Interviewer: The target is the OmpR/PhoB-type domain-containing protein from the Terrabacteria group.

Target sequence: MTFKDLTLNLATYQATVGSAPIDLTYMEYELLRFFVTNSGRVWSREQLLSRVWGYDYFGGARTVDVHVRRLRAKLGEERASWIATVRSVGYRFG

Starting binder sequence: SSKEEKKLRKEVRDLVAEVIDLLEKIFAKKTLDIKKAKKILRKLEKMYKKLEKAKESKKIRRLKRAVKREIRRVKRVLKVLEAKAAAQ

Folding the sequences together gives this model.
Amino acid sequence: MTFKDLTLNLATYQATVGSAPIDLTYMEYELLRFFVTNSGRVWSREQLLSRVWGYDYFGGARTVDVHVRRLRAKLGEERASWIATVRSVGYRFG
Amino acid sequence: SSKEEKKLRKEVRDLVAEVIDLLEKIFAKKTLDIKKAKKILRKLEKMYKKLEKAKESKKIRRLKRAVKREIRRVKRVLKVLEAKAAAQ
């Protein structure tokens, strides 16, 4: 699975940008995988919580925001814009 | 009644948290902990059967869907772990 110079190996749970590995936690990997799979779509924080973390996850919407911030940092400044904030709605990838 | 549903909701919530915690540990240490993954899969399947025996309601249907999602999540990771073990 690829997006620009990002590669997600679904058989190994490994992620790279260019040739450099990105060290993602499990939930960071799953959130990024969800974004890449659904590129171009806008998702509310509640939708992301439900689709990625699952039913009644008590971390709440802040969990999504924390993980987006961590992903942006791990992707690096030039690639952080791939995860766009859609004001008053949520997040979009691509 | 709502007391039984609240108890089942708490059990599912705790099990979801347990799944995520286990998967984070497996992922962080890059370990092939197939045994622990299979054990939590069995817990999830038992929880699903328990929910099937409960009186049907919108809340019980939501809990069933949540547990099914976790079963799929654990099965995906288990497939990766088993493939890595076979490749050694």
């Amino acid at each position: 699975m690829t997006f620009k110079d990002l590669t997600l190996n679904l058989a190994t749970y490994q992620a790279t940008v260019g040739s450099a590995p990105i060290d993602l936690t499990y939930m960071e990997y799953e959130l990024l995988r969800f974004f890449v799979t659904n590129s171009g779509r806008v998702w509310s924080r509640e939708q992301l919580l439900s689709r990625v973390w699952g039913y009644d996850y008590f971390g709440g919407a802040r969990t999504v925001d924390v993980h987006v911030r961590r992903l942006r940092a791990k992707l690096g400044e030039e690639r952080a814009s791939w995860i766009a904030t859609v004001r008053s709605v949520g997040y979009r990838f691509g | 009644s709502s007391k039984e549903e609240k108890k089942l909701r708490k059990e599912v919530r705790d099990l979801v948290a347990e799944v995520i915690d286990l998967l984070e540990k497996i992922f962080a240490k890059k370990t092939l902990d197939i045994k622990k993954a299979k054990k939590i899969l069995r817990k999830l399947e038992k929880m699903y059967k328990k929910l099937e025996k409960a009186k049907e309601s919108k809340k019980i249907r939501r809990l069933k869907r949540a547990v099914k999602r976790e079963i799929r999540r654990v099965k995906r990771v288990l497939k990766v772990l088993e493939a890595k073990a076979a490749a050694q």

The structures here are computed, and every shift in binding is a prediction, not a measurement.

Interviewer: The first variant carries Arg9Tyr, in the binder's first helix. What does the prediction say?

Designer: It is predicted to destabilize the complex, so Arg9 stays. In the starting design, binder Arg9 forms a salt bridge with target Asp56. Tyr9 packs on target Tyr57 instead. Elsewhere, binder Val16 gains packing on target Phe58, while binder Arg73 loses a hydrogen bond to the backbone of target Trp53. The likely reason is that an uncharged ring cannot replace the charge pairing with Asp56.

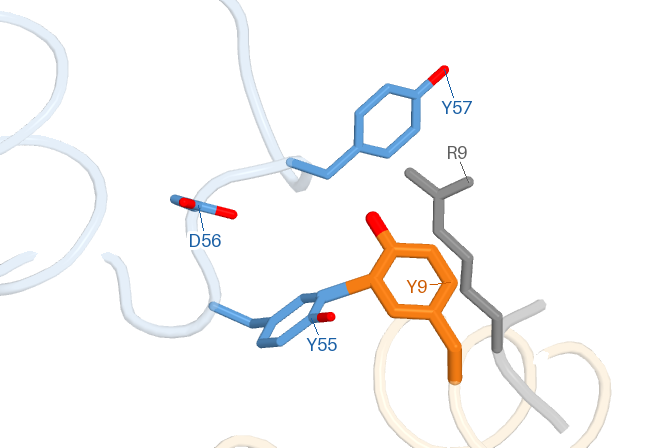
Arg9Tyr in close-up, with the old side chain in gray, the new one in orange and target residues Tyr55, Asp56 and Tyr57 in blue. These views use one predicted model apiece and draw its polar contacts as dashes; the text follows the consensus of the predictions, so the two can differ.

Interviewer: Now four substitutions together: Phe27Leu in the first helix, and Leu63Met, Ala66Leu and Arg76Thr in the third. How does that variant fare?

Designer: Predicted affinity falls sharply, and none of the four is kept. In the working design, binder Phe27 sits among target Tyr13, Leu24, Thr25, Tyr26 and Tyr29. Binder Leu63 and Ala66 both pack on target Tyr55, and binder Arg76 pairs with target Glu30 while lying close to target Arg33. The variant's model is too uncertain to read new contacts from. Leucine is smaller than phenylalanine and threonine carries no charge, so either change could plausibly hurt, but the blame can't be divided.

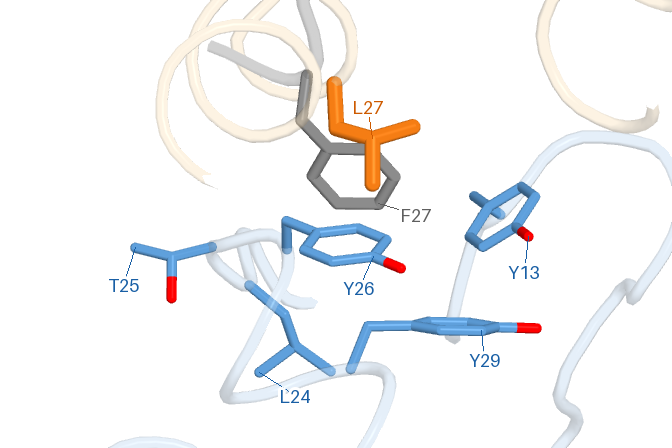
Phe27Leu in close-up, with target residues Tyr13, Leu24, Thr25, Tyr26 and Tyr29.

Interviewer: Take position 76 alone, then. Arg76Glu reverses the charge there. Better or worse?

Designer: This one is predicted to be advantageous, and Glu76 joins the working design. Binder Arg76 had a salt bridge with target Glu30 and a like charge, target Arg33, nearby. Glu76 turns that around: it pairs with Arg33 and now has Glu30 as its like-charged neighbor. On contacts alone this looks like an even trade, so the inference is modest: pairing with Arg33 seems to be worth more here than pairing with Glu30.

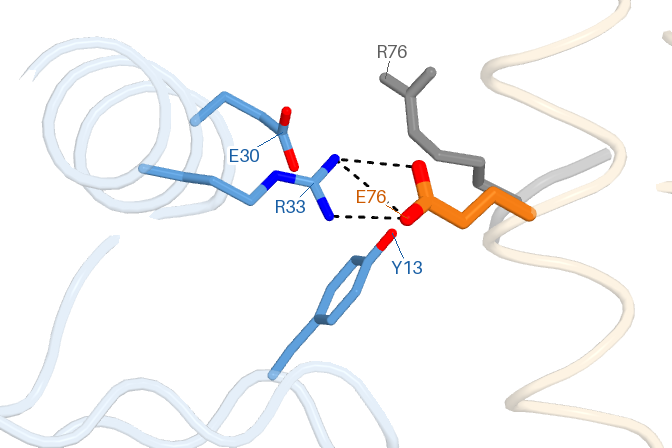
Arg76Glu in close-up, with target residues Tyr13, Glu30 and Arg33.

Interviewer: With Glu76 in place, the next variant combines Val16Tyr and Glu24Trp in the first helix with Arg69Gln and Val80Ile in the third. What happens?

Designer: The modelled interaction gets much weaker, and the working design is unchanged. Before the change, the side chain of binder Glu24 hydrogen-bonds to the backbone of target Tyr26 and Met27, and that of binder Arg69 to the backbone of target Ser50 and Arg51. Binder Val80 packs on target Tyr13, while Val16 has only marginal contact with target Trp53 and Tyr55. No reliable arrangement emerges for the variant. Tryptophan lacks glutamate's charge and is far bulkier, which may matter at position 24, though nothing here isolates it.

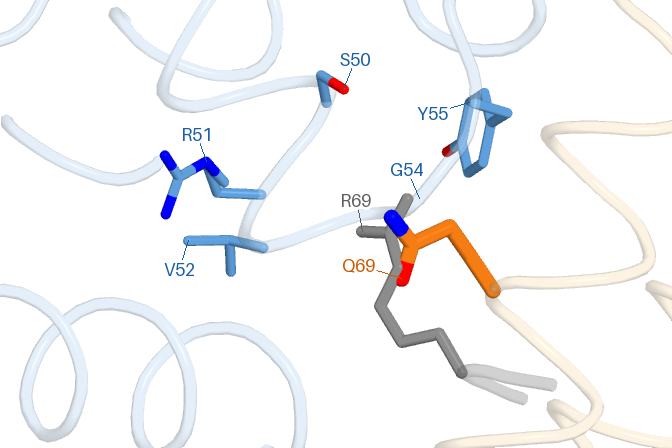
Arg69Gln in close-up, with target residues Ser50, Arg51, Val52, Gly54 and Tyr55.

Interviewer: Another set of four: Arg13His, Glu24Met and Phe27Tyr in the first helix, plus Arg62Val in the third. Tyrosine is still aromatic, so does the group hold up?

Designer: No, it comes out far behind in the prediction, and all four are dropped. Binder Arg13 pairs with target Asp56, Glu24 holds the backbone of target Tyr26 and Met27, and Phe27 packs on target Tyr13, Thr25, Tyr26 and Tyr29. Arg62 is only at the edge of target Tyr55. The variant's contacts can't be trusted enough to describe. Methionine cannot offer glutamate's charged group, a possible contributor, but Phe27Tyr can't be judged from this group.

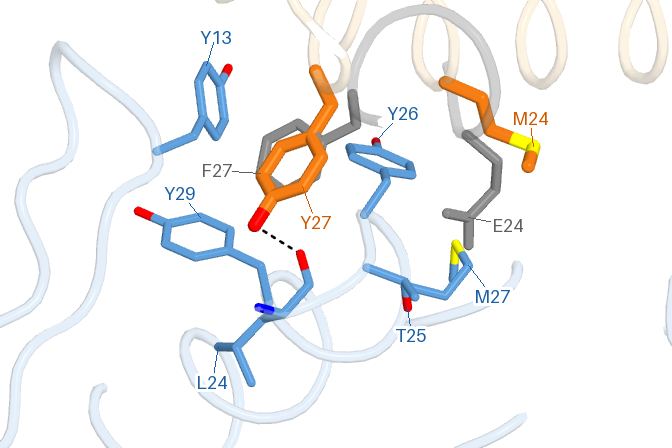
Phe27Tyr and Glu24Met in close-up, with target residues Tyr13, Leu24, Thr25, Tyr26, Met27 and Tyr29.

Interviewer: Val80Ala is a single trim near the end of the third helix. Is it tolerated?

Designer: It is predicted to be damaging, so Val80 remains. Both the valine and the alanine pack on target Tyr13, so the list of neighbors doesn't change. The probable difference is size: alanine offers less nonpolar surface to that aromatic ring.

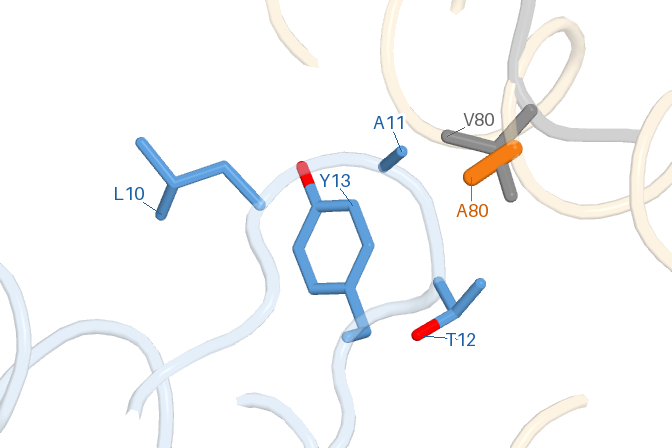
Val80Ala in close-up, with target residues Leu10, Ala11, Thr12 and Tyr13.

Interviewer: Back to position 76, where Glu76Lys restores a positive charge. What does that do?

Designer: The complex is predicted to be destabilized, and Glu76 stays. Its salt bridge with target Arg33 disappears, and Lys76 sits near Arg33 as a like charge. That probable repulsion fits the earlier gain from glutamate. Other contacts move too: binder Arg9 gains a hydrogen bond to target Tyr55, but binder Ile20 loses packing on target Trp53, and binder Arg73 loses its hydrogen bond to that residue's backbone.

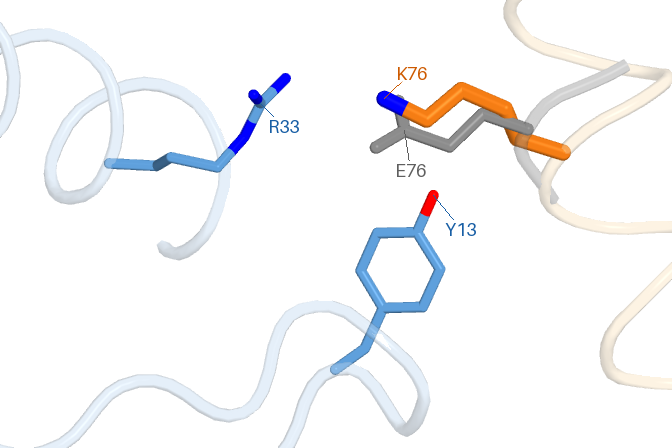
Glu76Lys in close-up, with target residues Tyr13 and Arg33.

Interviewer: The next variant has Glu24Asp and Phe27Leu in the first helix, and Glu70Lys and Val80Ala in the third. Where does it land?

Designer: Far behind the working design in the prediction, so nothing is carried forward. This time the contacts are readable. Asp24 still hydrogen-bonds to the backbone of target Tyr26 and Met27. Leu27 keeps target Tyr13 and Tyr26 but loses Thr25 and Tyr29, probably because it is smaller than phenylalanine. Lys70 gains a hydrogen bond to the backbone of target Trp53, and Ala80 packs on target Thr12 instead of Tyr13. Binder Arg9, Arg13 and Ala17 also lose packing, on target Tyr55, Asp56 and Phe58 respectively. Only Val80Ala has been shown to hurt alone.

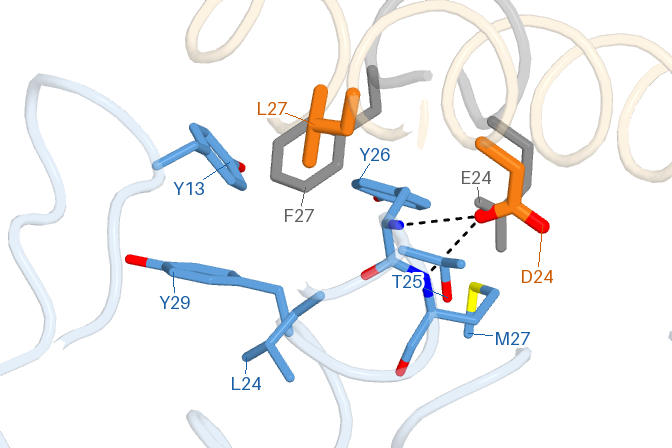
Phe27Leu and Glu24Asp in close-up, with target residues Tyr13, Leu24, Thr25, Tyr26, Met27 and Tyr29.

Interviewer: Arg69Phe swaps a charged side chain for an aromatic one in the third helix. What is the verdict?

Designer: Predicted affinity is essentially unchanged, and the working design keeps Arg69. The arginine's hydrogen bonds to the backbone of target Ser50 and Arg51 are lost, while Phe69 packs on target Arg51, Gly54 and Tyr55. Some packing by binder Arg9, Arg13 and Ile20 goes as well. A fair inference is that nonpolar contact roughly repays the lost polar contact.

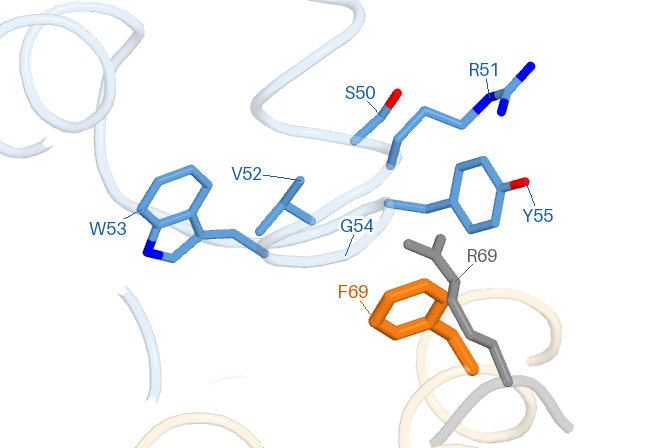
Arg69Phe in close-up, with target residues Ser50, Arg51, Val52, Trp53, Gly54 and Tyr55.

Interviewer: Then Arg9Gln and Leu23Arg in the first helix, with Leu63Asp and Glu76Asn in the third. Can the interface absorb them?

Designer: The group is predicted to be severely damaging, and it is set aside. Binder Arg9 and Glu76 provide salt bridges to target Asp56 and Arg33, while Leu23 packs on target Tyr26 and Leu63 on target Tyr55. The substitutions remove both charges and put charges where there were two nonpolar side chains. That is a plausible recipe for weaker binding, but the model gives no dependable contacts and no way to rank the four.

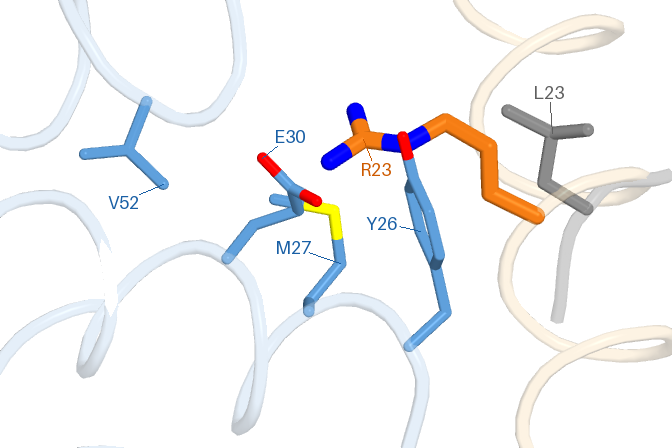
Leu23Arg in close-up, with the variant laid onto the earlier design's pose and target residues Tyr26, Met27, Glu30 and Val52.

Interviewer: What about Glu24Thr and Phe27Val in the first helix, together with Glu70His and Arg73Phe in the third?

Designer: The modelled interaction becomes far weaker, and the binder shifts on the target. None of these is kept. Thr24 retains a hydrogen bond to the backbone of target Tyr26 but not Met27, and Val27 loses target Thr25 and Tyr29. Phe73 packs on target Tyr26, Met27 and Glu30, but as a nonpolar side chain it cannot replace arginine's hydrogen bonds to the backbone of target Val52 and Trp53. His70 stays marginal. With everything moving together, no single cause stands out.

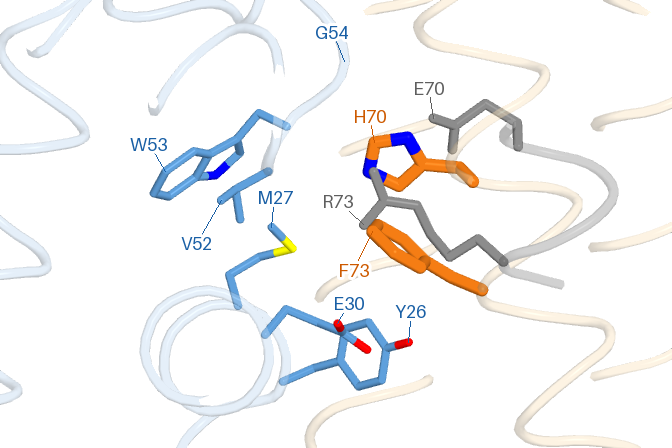
Arg73Phe and Glu70His in close-up, with target residues Tyr26, Met27, Glu30, Val52, Trp53 and Gly54.

Interviewer: Arg9Glu is a lone charge reversal near target Asp56. Which way does it go?

Designer: It comes out behind in the prediction, so Arg9 stays. Glu9 packs on target Tyr55 and gains a hydrogen bond to it, but the salt bridge with target Asp56 is gone. Binder Ile20 also loses packing on target Trp53. Negative charge suits a site beside an aspartate poorly, which probably outweighs the new hydrogen bond.

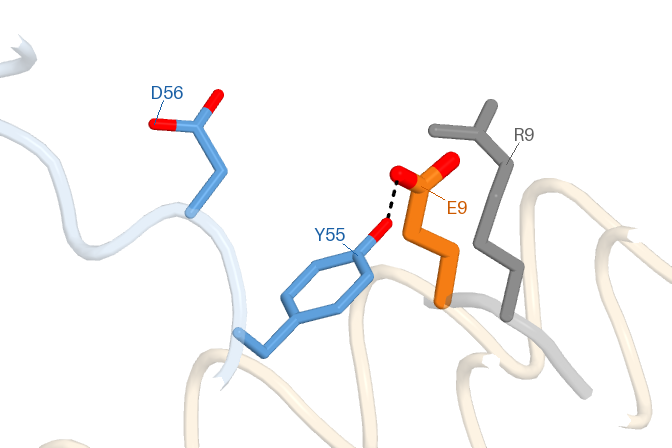
Arg9Glu in close-up, with target residues Tyr55 and Asp56.

Interviewer: Now Arg69Phe returns, joined by Ala66Gln and Glu70Gln in the third helix and Glu52Lys in the second. Does the company change anything?

Designer: Yes, this variant is predicted to stabilize the complex, and all four substitutions enter the working design. Gln66 packs on target Gly54 and Tyr55 and hydrogen-bonds to the backbone of Tyr55. Gln70 gains a hydrogen bond to the backbone of target Trp53, and Phe69 packs on target Val52 and Gly54. Binder Arg62 and Arg65 pick up contact with target Tyr55, and Val16 with target Tyr57. In exchange, Arg9, Arg13 and Ile20 lose some packing. Position 52 has no steady target contact before or after. Since Arg69Phe alone changes little, the gain probably depends on its partners, perhaps through the added polar contacts, but their shares are unknown.

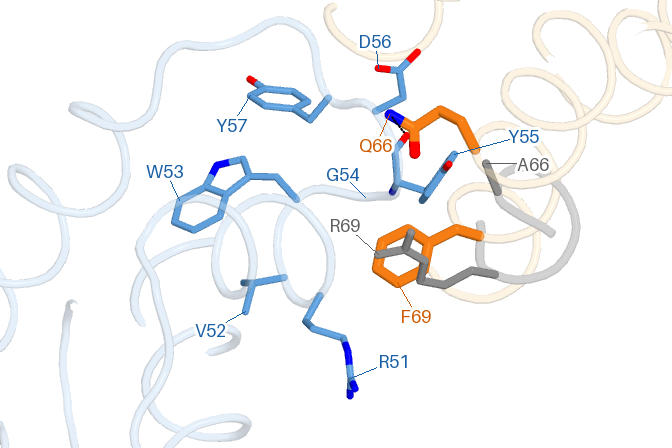
Arg69Phe and Ala66Gln in close-up, with target residues Arg51, Val52, Trp53, Gly54, Tyr55, Asp56 and Tyr57.

Interviewer: Lys29Ala removes a long charged side chain at the end of the first helix. Does it matter?

Designer: Hardly: it is predicted to be tolerated, with no real change, and the working design keeps Lys29. Neither the lysine nor the alanine has steady contact with the target, which probably explains the flat result.

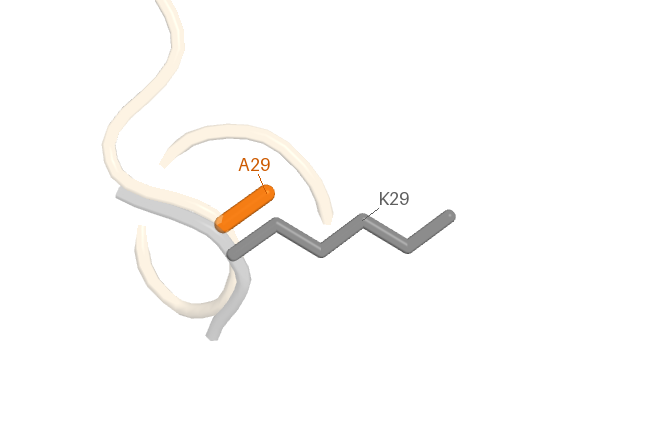
Lys29Ala in close-up, with no target residue close enough to be drawn.

Interviewer: A mixed group follows: Glu24Asp in the first helix, Lys30Pro in the loop after it, and Gln66Arg and Glu76Leu in the third helix. How does it compare?

Designer: Predicted affinity falls, and the working design stands. Asp24 preserves the hydrogen bonds to the backbone of target Tyr26 and Met27. Arg66 gains a salt bridge with target Asp56 but gives up glutamine's hydrogen bond to the backbone of target Tyr55. Leu76, being uncharged, loses the salt bridge with target Arg33, as well as a hydrogen bond to target Tyr13; that is a likely contributor, given how position 76 behaves alone. Lys30 had only slight contact with target Asp23, and Pro30 has none. Binder Arg62 also loses target Tyr55.

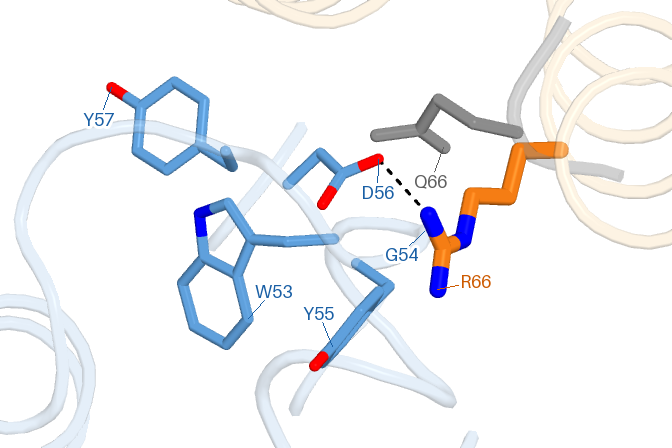
Gln66Arg in close-up, with target residues Trp53, Gly54, Tyr55, Asp56 and Tyr57.

Interviewer: And Arg9His, Arg13Gln and Phe27Tyr in the first helix, with Phe69Ser in the third?

Designer: That variant is predicted to be damaging, and its substitutions are not adopted. Some contacts actually improve: His9 and Gln13 both hydrogen-bond and pack at target Asp56, and Tyr27 keeps its packing on target Tyr13, Thr25 and Tyr26 while adding a hydrogen bond to the backbone of Tyr13. Ser69, however, loses Phe69's packing on target Val52 and Gly54, plausibly because it is small and polar. Binder Ile20 also loses target Tyr57, and Arg62 its hydrogen bond to target Tyr55. The net loss can't be pinned on one change.

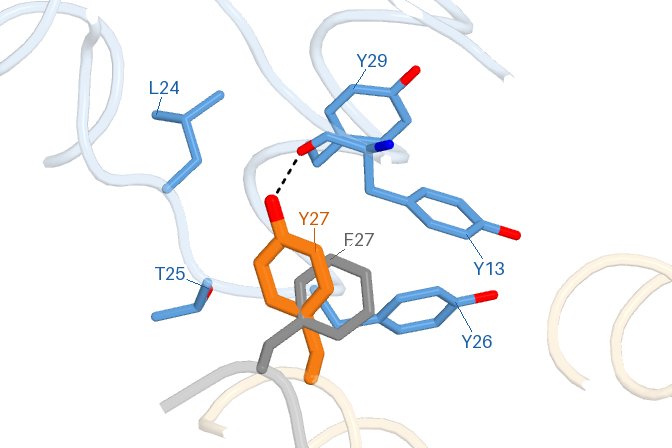
Phe27Tyr in close-up, with target residues Tyr13, Leu24, Thr25, Tyr26 and Tyr29.

Interviewer: Which design is the overall best?

Designer: The one carrying Glu52Lys, Ala66Gln, Arg69Phe, Glu70Gln and Arg76Glu. Its predicted affinity is far higher than the starting design's.

Final binder sequence: SSKEEKKLRKEVRDLVAEVIDLLEKIFAKKTLDIKKAKKILRKLEKMYKKLKKAKESKKIRRLKRQVKFQIRRVKEVLKVLEAKAAAQ

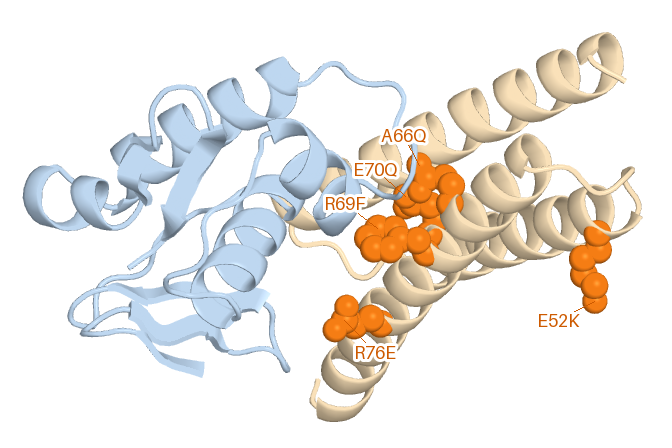
The whole final complex, with the target in pale blue, the binder in pale orange and the side chains that differ from the start as orange spheres.

Interviewer: What does this target want from a binder?

Designer: The predictions favor two helices, the first and third, sharing the work. The clearest lesson is at binder position 76: glutamate, facing target Arg33, beats both arginine and lysine in isolated comparisons. At position 80, valine is favored over alanine against target Tyr13. At position 9, arginine is favored over tyrosine and glutamate, although in the final model it packs on target Phe58 and its salt bridge with Asp56 is no longer seen.

Other preferences are less certain because the substitutions came in groups. Keeping Phe27 among target Tyr13, Thr25 and Tyr26 looks prudent, as does keeping Glu24 and Arg73, whose side chains reach the target's backbone. Leu23 suits target Tyr26 as a nonpolar contact. Around target Val52 to Tyr55, Gln66, Phe69 and Gln70 work as a set; Phe69 alone is merely neutral. Position 29 appears free to vary.

What to avoid is positive charge at position 76, negative charge at position 9 and a smaller side chain at position 80. Changing several contact residues at once is also risky: most such groups fare worse in the predictions, and they rarely reveal which change is responsible.